Designing an antibody Fv against a DUF1805 domain-containing protein

The target, a DUF1805 domain-containing protein from Archaeoglobi: MLFQNKFMIEVEMLDVGGKKLLGLKVDLPNAPLLLLIHERLVVGCGYISVEAMEKVGNAACVVRGVRGFQDVSSAEIAELTSKAEELGVRRGMKVEEALEML

The starting antibody: VH: QVQLVESGGGVVRPGRSLRLSCAASGFTFSDHNMNWVRQAPGKGLEWVAYIKKNGSSKYYRDSVKGRFTISRDDSKNTLYLQMNSLRTEDTAVYYCARDLEFVIRFGIPQIDTTVWGLGTTVTVSS VL: DIVMTQSPLSLSVTPGEPASISCRSSQSLSEILGYNFVDWYLQKPGHSPQLLIYLASNRDSGVPDRFSGSGSGTEYTLKISRVEAEDVGVYYCMQVGEIPYTFGQGTKLEIK

Backbone model:
Amino acid sequence: MLFQNKFMIEVEMLDVGGKKLLGLKVDLPNAPLLLLIHERLVVGCGYISVEAMEKVGNAACVVRGVRGFQDVSSAEIAELTSKAEELGVRRGMKVEEALEML
Amino acid sequence: QVQLVESGGGVVRPGRSLRLSCAASGFTFSDHNMNWVRQAPGKGLEWVAYIKKNGSSKYYRDSVKGRFTISRDDSKNTLYLQMNSLRTEDTAVYYCARDLEFVIRFGIPQIDTTVWGLGTTVTVSS
Amino acid sequence: DIVMTQSPLSLSVTPGEPASISCRSSQSLSEILGYNFVDWYLQKPGHSPQLLIYLASNRDSGVPDRFSGSGSGTEYTLKISRVEAEDVGVYYCMQVGEIPYTFGQGTKLEIK
Repeated sequence: MLFQNKFMIEVEMLDVGGKKLLGLKVDLPNAPLLLLIHERLVVGCGYISVEAMEKVGNAACVVRGVRGFQDVSSAEIAELTSKAEELGVRRGMKVEEALEML
Repeated sequence: QVQLVESGGGVVRPGRSLRLSCAASGFTFSDHNMNWVRQAPGKGLEWVAYIKKNGSSKYYRDSVKGRFTISRDDSKNTLYLQMNSLRTEDTAVYYCARDLEFVIRFGIPQIDTTVWGLGTTVTVSS
Repeated sequence: DIVMTQSPLSLSVTPGEPASISCRSSQSLSEILGYNFVDWYLQKPGHSPQLLIYLASNRDSGVPDRFSGSGSGTEYTLKISRVEAEDVGVYYCMQVGEIPYTFGQGTKLEIK
């Protein structure tokens, strides 16, 4: 079933921390699903399970309180996988800082 | 018609300053990231600086950090490069360039490709 | 910095014959959805660079279909199926995946 005229699925090429990457935004009734996908690090919104990402061996981190791509670069990392930590990513870093250092 | 026109080049002695301007028309300037790229006489292309839309982040090649400042005035559709403490190795044609924009919304792609200006010549010599 | 290495650096082609230019990057420019962060430019003598191919394989508007781009990972190719006199100039690949953006050395194409 399609939600006509109320929801958007968007893929956008972004620049975060001087890195080109792809953003996915899926509008949902209350808050969007957001992913930023770089070759070496995945940044997810609060819908994303760090536990699941850890199990499959992804370098991933999660931010909260974001509603669009523009919010994400200044958002602070709340959770991360061990693979992301190996890249130097830390809780409390801004996403832009984490991507810049890669 | 999308157009970028650089100005402000000239001949200066080392240690002096120049300010380059790039006038944009034919597109919504405030929606685009912008670059400065240069080419020394008889040489290849070299990226210099980058500014995100809204002016939120600025990036520079290492050899110009601390000397050059990229900026934009979206109300005037103009990109700037302030070049201080100029050196002979800064001698080049300077181009402004619009970065590529790529968005797909609900199966409808919106792609704004890169556009370059004609260039303005900067010569730094004693 | 990502190093972009072009080969050949010079190419002399008989009109109507094909040409191929390669570009190798020091790290992958691919992402998981199949986009590749490489652009190709032609700089004709006395002119500013003009975009030919963006994101490795997409022709810019107005670029003849004799130009094509391909590749992924660290290896990218620009092909001209039949070279014409107007194709003379210097060809550059450019990585646009991360700052600082970097160019290959250029490939000068001439007519035999």

Residues are numbered sequentially along each chain shown, not by an antibody convention. Every structure and outcome described here is computed rather than measured.

The site centers on target residues 8 to 22, two strands joined by a turn at G17 and G18. Heavy-chain CDR3 runs along the first strand, where its F102 and I104 pair backbone to backbone with target M13 and V11. Heavy-chain CDR2 meets target D15, the turn and the helical E96, while the light chain covers target K19, K20 and L22 on the second strand. Each trial is built on and compared with the template, the best design so far.

Trial 1. The light chain takes L to F at position 33 and E to D at position 98. Predicted affinity is essentially unchanged, and the template stays. The larger light-chain F33 keeps the contact with target L22 and also reaches target I37, while light-chain D98 adds a salt bridge to the existing contact with target K19. Extra contacts need not bring a net gain.

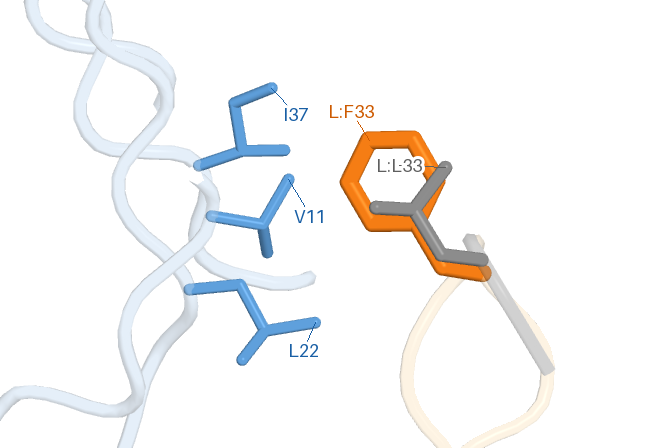
Light-chain L to F at position 33 near target V11, L22 and I37, with the old side chain gray, the new one orange and target residues blue. These views use one predicted model apiece and draw its polar contacts as dashes; the discussion ignores those that don't recur across predictions.

Trial 2. Heavy-chain S to R at position 57 joins light-chain E to T at position 31, G to L at position 97 and I to S at position 99. Predicted binding holds level, and none is kept. Heavy-chain R57 replaces a hydrogen bond to target E96 with salt bridges to target E96 and E100, but light-chain position 31 leaves target L22. Light-chain positions 97 and 99 retain their bonds to target K20 and G18, plausibly because these use only backbone atoms.

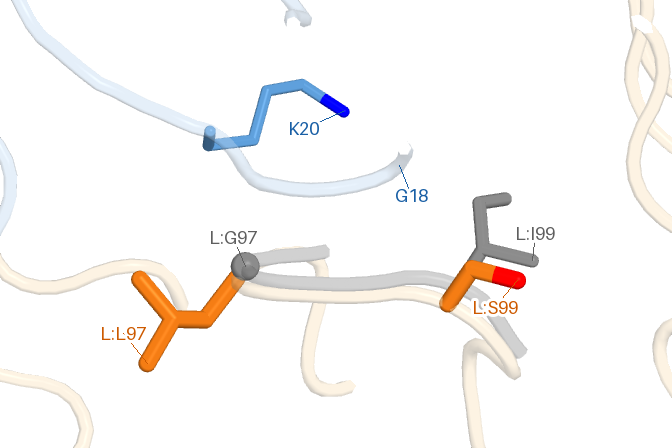
Light-chain G to L at position 97 and I to S at position 99, with target G18 and K20.

Trial 3. The mutations are heavy-chain F to L at position 102, F to I at position 106 and I to G at position 108, plus light-chain E to D at position 98. They are expected to reduce affinity. The variant cannot be placed reliably, so its contacts are unknown. Of the heavy-chain residues replaced, only F102 has substantial contact, against target M13, making the loss of its ring a reasonable suspect.

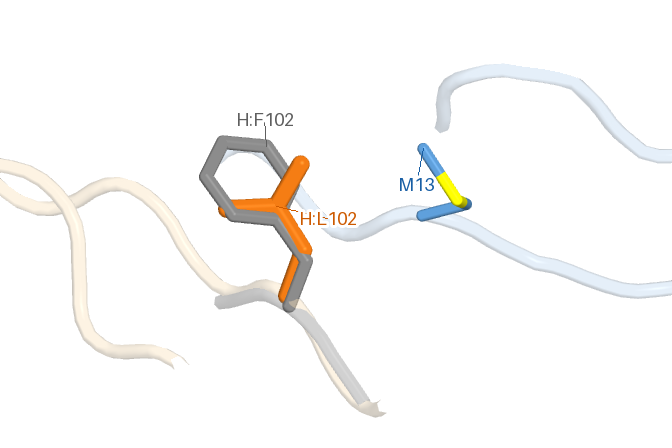
Heavy-chain F to L at position 102, beside target M13.

Trial 4. Heavy-chain F to R at position 102 accompanies light-chain L to Y at position 33, F to M at position 37 and L to F at position 55. Predicted affinity decreases sharply, and no dependable complex emerges. In the template, heavy-chain F102 and light-chain F37 both lie against target M13. Aromatic rings suit methionine, so removing both and introducing a charge may spoil this hydrophobic patch.

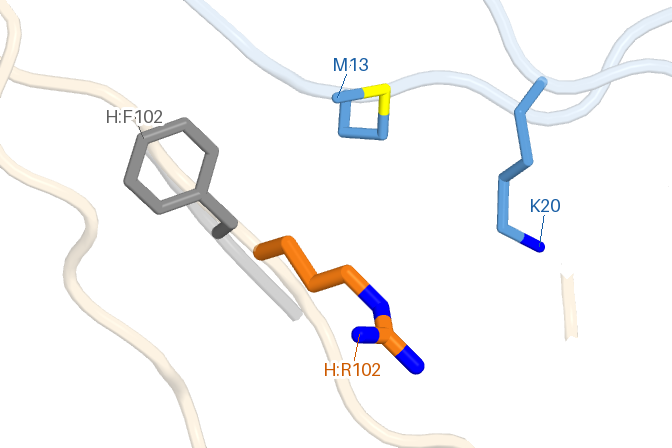
Heavy-chain F to R at position 102, with target M13 and K20.

Trial 5. Heavy-chain Y to H at position 59 and D to K at position 99 come with light-chain L to D at position 33 and F to M at position 37. The set is predicted to diminish binding greatly. Its geometry is uncertain, but the old contacts suggest two problems: heavy-chain K99 reverses the charge that pairs with target K20, and light-chain D33 puts an acid where leucine meets the nonpolar target L22.

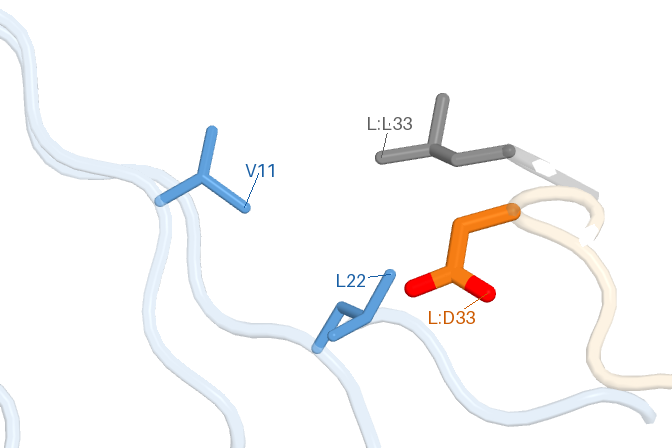
Light-chain L to D at position 33, laid onto the template's pose near target V11 and L22.

Trial 6. Heavy-chain K to R at position 52 and F to P at position 102 join light-chain V to S at position 96 and I to S at position 99. Predicted affinity decreases steeply, with no trustworthy placement. Proline lacks both an aromatic ring and a backbone amide hydrogen, so heavy-chain P102 could disrupt packing and strand pairing with target M13 alike.

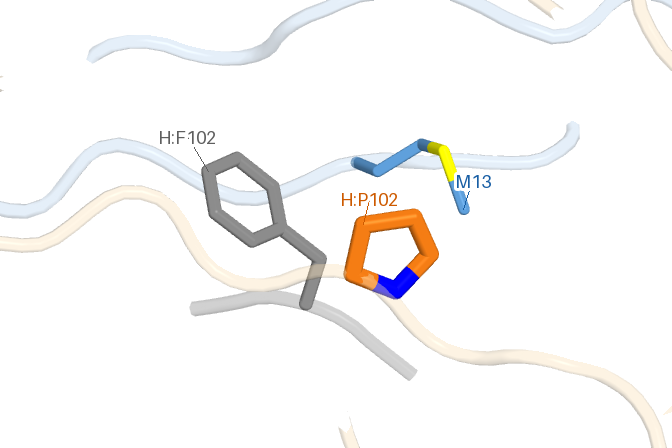
Heavy-chain F to P at position 102, laid onto the template's pose beside target M13.

Trial 7. This trial pairs heavy-chain L to P at position 100 with light-chain Y to P at position 101. The pair is expected to reduce affinity severely, and the new contacts cannot be assigned. Template heavy-chain L100 rests against target M13, and light-chain Y101 hydrogen-bonds to target D15 and K20. The prolines remove these side chains and may also distort both loops.

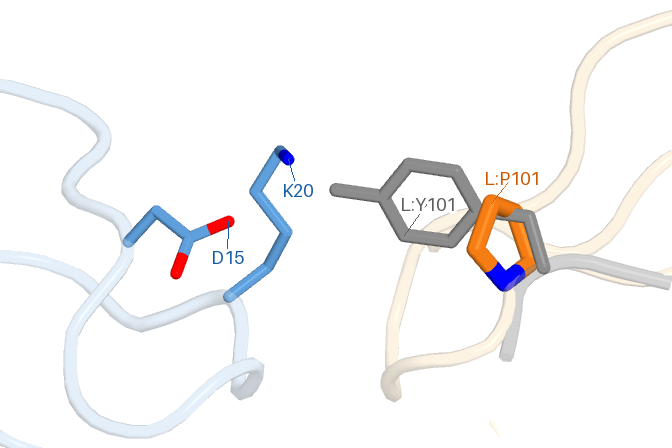
Light-chain Y to P at position 101, laid onto the template's pose near target D15 and K20.

Trial 8. Heavy-chain V to Y at position 103 comes with light-chain Y to E at position 101. Predicted affinity decreases, and the binding mode is unresolved. Tyrosine may be too bulky where heavy-chain V103 fits against target E10 and E12. Light-chain E101 would meanwhile replace a neutral hydrogen-bond partner of target D15 with a like charge.

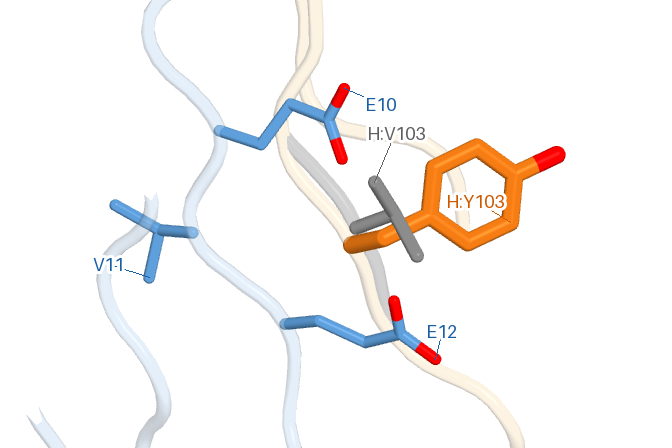
Heavy-chain V to Y at position 103, with target E10, V11 and E12.

Trial 9. The mutations are heavy-chain Y to V at position 59 and light-chain S to G at position 28. They are predicted to diminish binding markedly, leaving no reliable structure to inspect. Heavy-chain Y59 covers the target's glycine turn and hydrogen-bonds to target G18 and E96, a span valine probably cannot match. Light-chain S28 only grazes target E39 and seems the less likely cause.

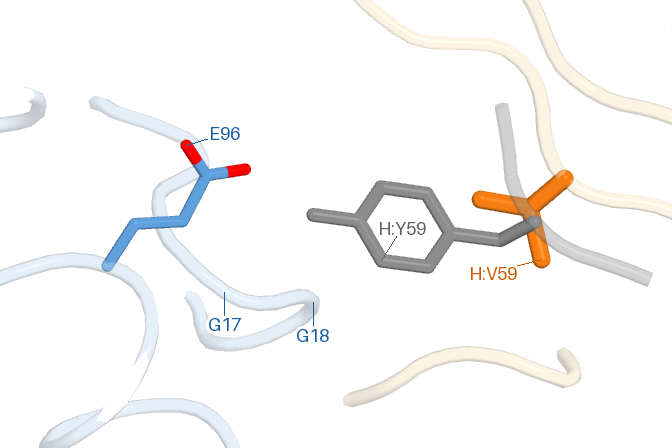
Heavy-chain Y to V at position 59, with target G17, G18 and E96.

Trial 10. Heavy-chain D to E at position 99 and E to R at position 101 join light-chain S to P at position 30 and V to T at position 96. Together they are predicted to boost binding, and all four enter the template. Heavy-chain R101 only brushes target E12, but it removes an acid from beside that acid, plausibly relieving repulsion. Heavy-chain E99 keeps the salt bridge to target K20, though it approaches the like-charged target D15. Light-chain T96 gains a backbone hydrogen bond with target K20, while light-chain position 30 stays peripheral. Elsewhere, light-chain I32 settles against target K20 and L21, as heavy-chain L100 leaves target M13 and light-chain E31 leaves target L22. No single mutation can be credited.

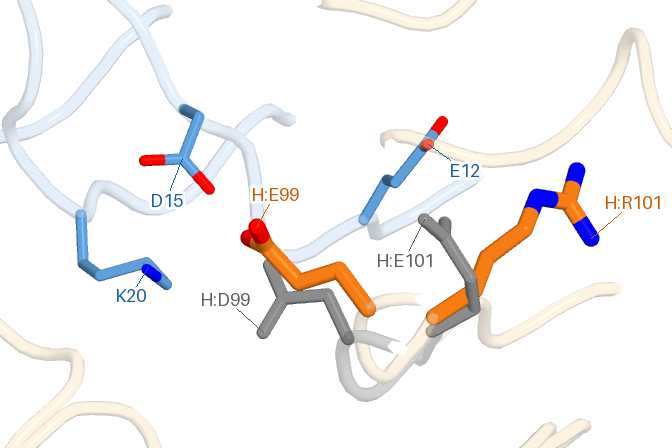
Heavy-chain D to E at position 99 and E to R at position 101, with target E12, D15 and K20.

Trial 11. Heavy-chain K to Y at position 53 accompanies light-chain T to S at position 96. Expected affinity stays about the same, so neither is kept. Light-chain S96 preserves the backbone hydrogen bond with target K20. Heavy-chain Y53 gives up a salt bridge to target E12, perhaps offset by new contacts such as heavy-chain L100 with target M13.

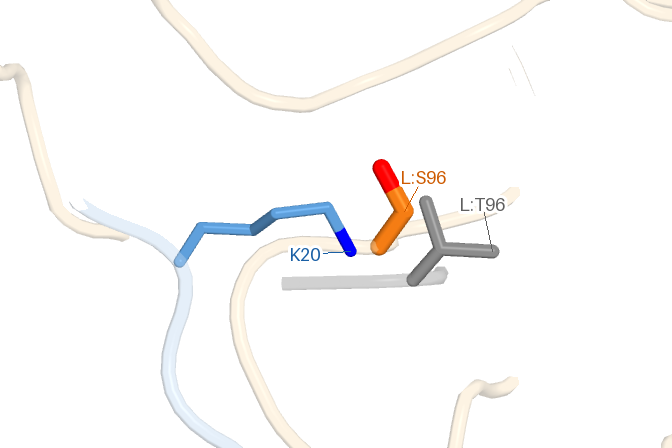
Light-chain T to S at position 96, beside target K20.

Trial 12. The heavy chain takes N to R at position 33 and S to Y at position 57. No clear change in binding is predicted, and the template stands. Heavy-chain R33 makes fuller contact with target D15 but nears the positive target K20, effects that may cancel. Heavy-chain Y57 leans on target E96 instead of hydrogen-bonding to it.

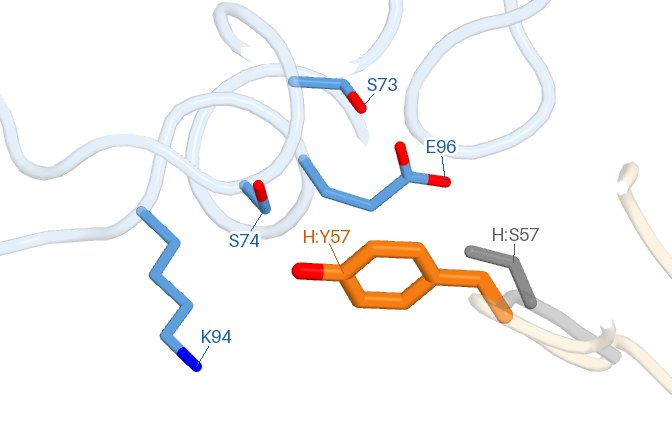
Heavy-chain S to Y at position 57, with target S73, S74, K94 and E96.

Trial 13. Heavy-chain F to L at position 102, I to D at position 108 and D to E at position 112 join light-chain G to L at position 97. A large decrease in affinity is predicted, without a credible bound arrangement. As in trial 3, the ring against target M13 is gone. The other positions have little or no target contact in the template, though they could affect loop shape.

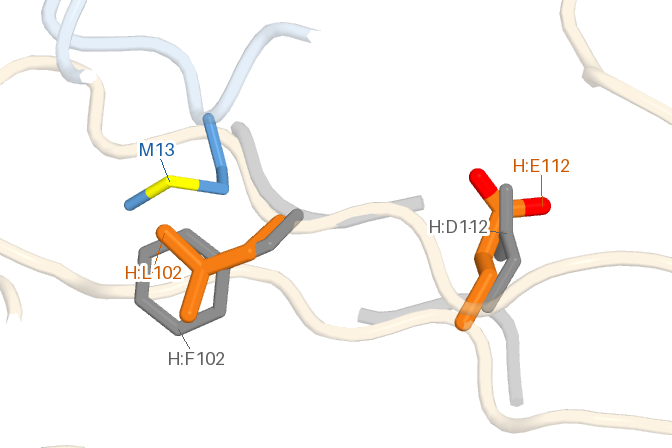
Heavy-chain F to L at position 102 and D to E at position 112, with target M13.

Trial 14. The heavy chain takes Y to F at position 59 and R to W at position 105. This is expected to reduce affinity. Heavy-chain F59 still covers the turn but lacks the hydroxyl that bonds to target E96. Heavy-chain W105 still lies against target M8 and E10 but cannot form the salt bridge to the latter. Since packing survives, the lost polar contacts are the likely cost.

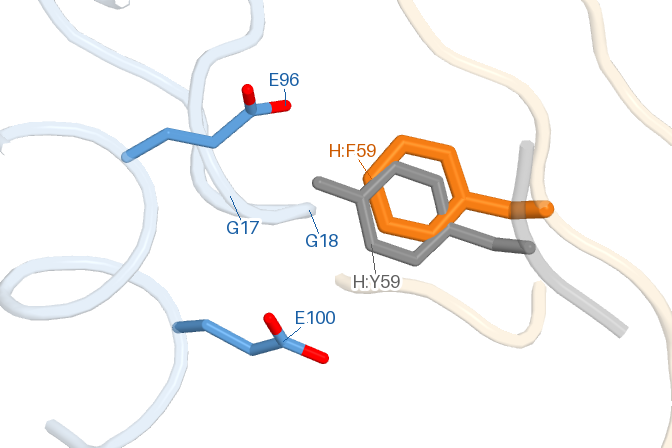
Heavy-chain Y to F at position 59, with target G17, G18, E96 and E100.

Trial 15. Heavy-chain F to L at position 106 is paired with light-chain Y to K at position 101. Predicted affinity decreases. Heavy-chain L106 stays against target M8 and adds a backbone bond to target I9. Light-chain K101, however, loses tyrosine's hydrogen bonds to target D15 and K20 and sets a positive charge beside the latter. Light-chain T96 and I99 also lose their backbone bonds to the target, so the damage probably outweighs the gain.

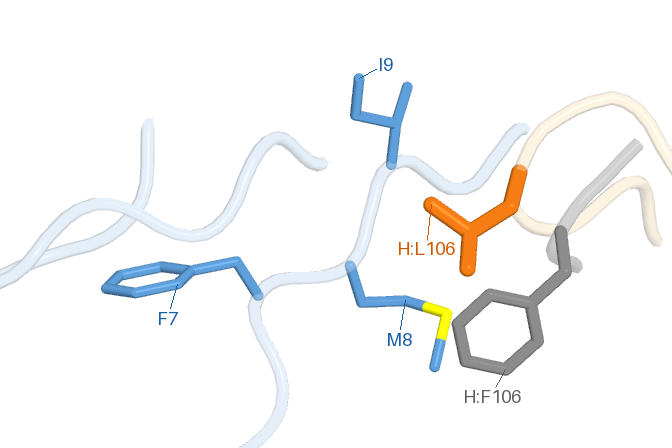
Heavy-chain F to L at position 106, with target F7, M8 and I9.

Trial 16. The heavy chain takes N to D at position 33 and Q to K at position 110. The pair is expected to enhance affinity, and both enter the template. Heavy-chain N33 only skims target D15, and neither new residue holds a steady target contact, so direct contacts do not explain the gain. The effect may be indirect: heavy-chain R101 now forms a salt bridge with target E12, and heavy-chain E99 is no longer close to target D15, although light-chain Y101 loses its bond to that aspartate.

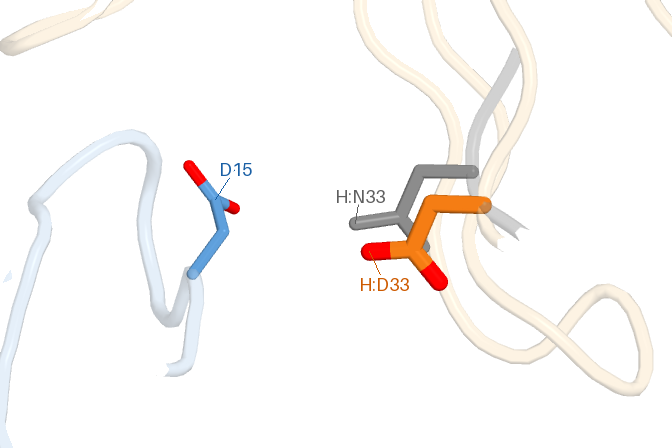
Heavy-chain N to D at position 33, with target D15.

Trial 17. The heavy chain takes Y to R at position 50 and F to I at position 102. These are predicted to diminish binding strongly. Heavy-chain R50 adds a salt bridge to its contact with target D15 but sits near the like-charged target K20. Heavy-chain I102 keeps the backbone bond to target M13 yet loses the packing against it. Heavy-chain I104 also stops packing against target V11, and heavy-chain Y59 loses its bond to target E96. One salt bridge apparently cannot repay all this.

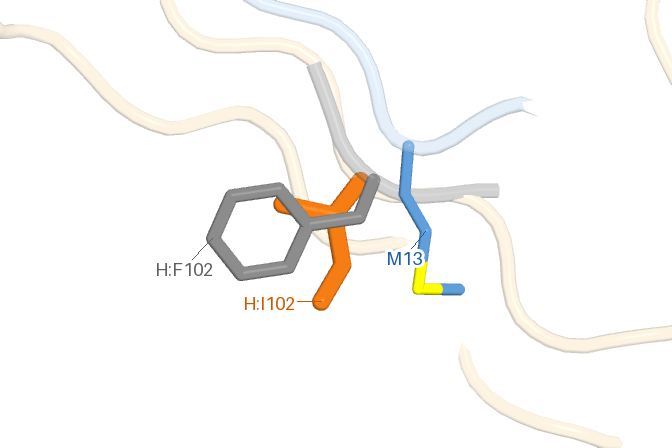
Heavy-chain F to I at position 102, beside target M13.

The best design is the template from trial 16, which also carries the mutations of trial 10. Its predicted binding is far better than that of the start, and its interface is modelled with moderate confidence.

The final antibody: VH: QVQLVESGGGVVRPGRSLRLSCAASGFTFSDHDMNWVRQAPGKGLEWVAYIKKNGSSKYYRDSVKGRFTISRDDSKNTLYLQMNSLRTEDTAVYYCARELRFVIRFGIPKIDTTVWGLGTTVTVSS VL: DIVMTQSPLSLSVTPGEPASISCRSSQSLPEILGYNFVDWYLQKPGHSPQLLIYLASNRDSGVPDRFSGSGSGTEYTLKISRVEAEDVGVYYCMQTGEIPYTFGQGTKLEIK

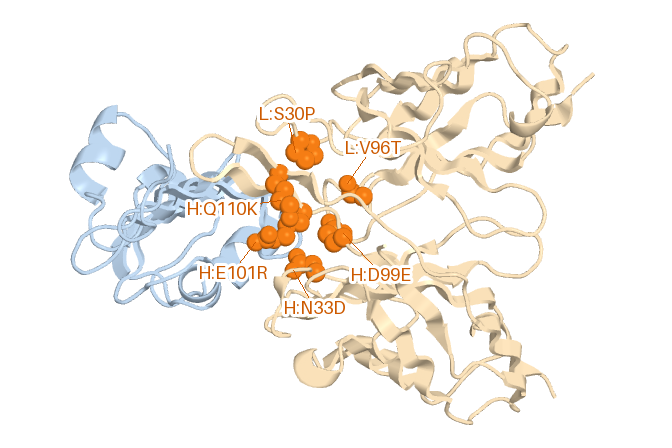
The whole final complex, with the target pale blue, the antibody pale orange and side chains that differ from the start as orange spheres.

The predictions favor a heavy-chain CDR3 that pairs with the target's first strand, with phenylalanine at position 102 against target M13 and isoleucine at 104 against target V11. They favor positive side chains facing that strand's glutamates: heavy-chain R105 at target E10, and heavy-chain K53 and R101 at target E12. Heavy-chain position 59 suits tyrosine, whose ring covers the turn while its hydroxyl reaches target E96. Target K20 is well served by an acid at heavy-chain position 99 and tyrosine at light-chain position 101, while nonpolar light-chain I32, L33 and F37 cover the patch around target M13 and L22.

The predictions disfavor replacing heavy-chain F102, heavy-chain Y59 or light-chain Y101, and putting proline at CDR3 contact positions, although each of these lessons comes from combined mutations. They also counsel caution with positive charge near target D15, because target K20 lies alongside it: such variants at best break even.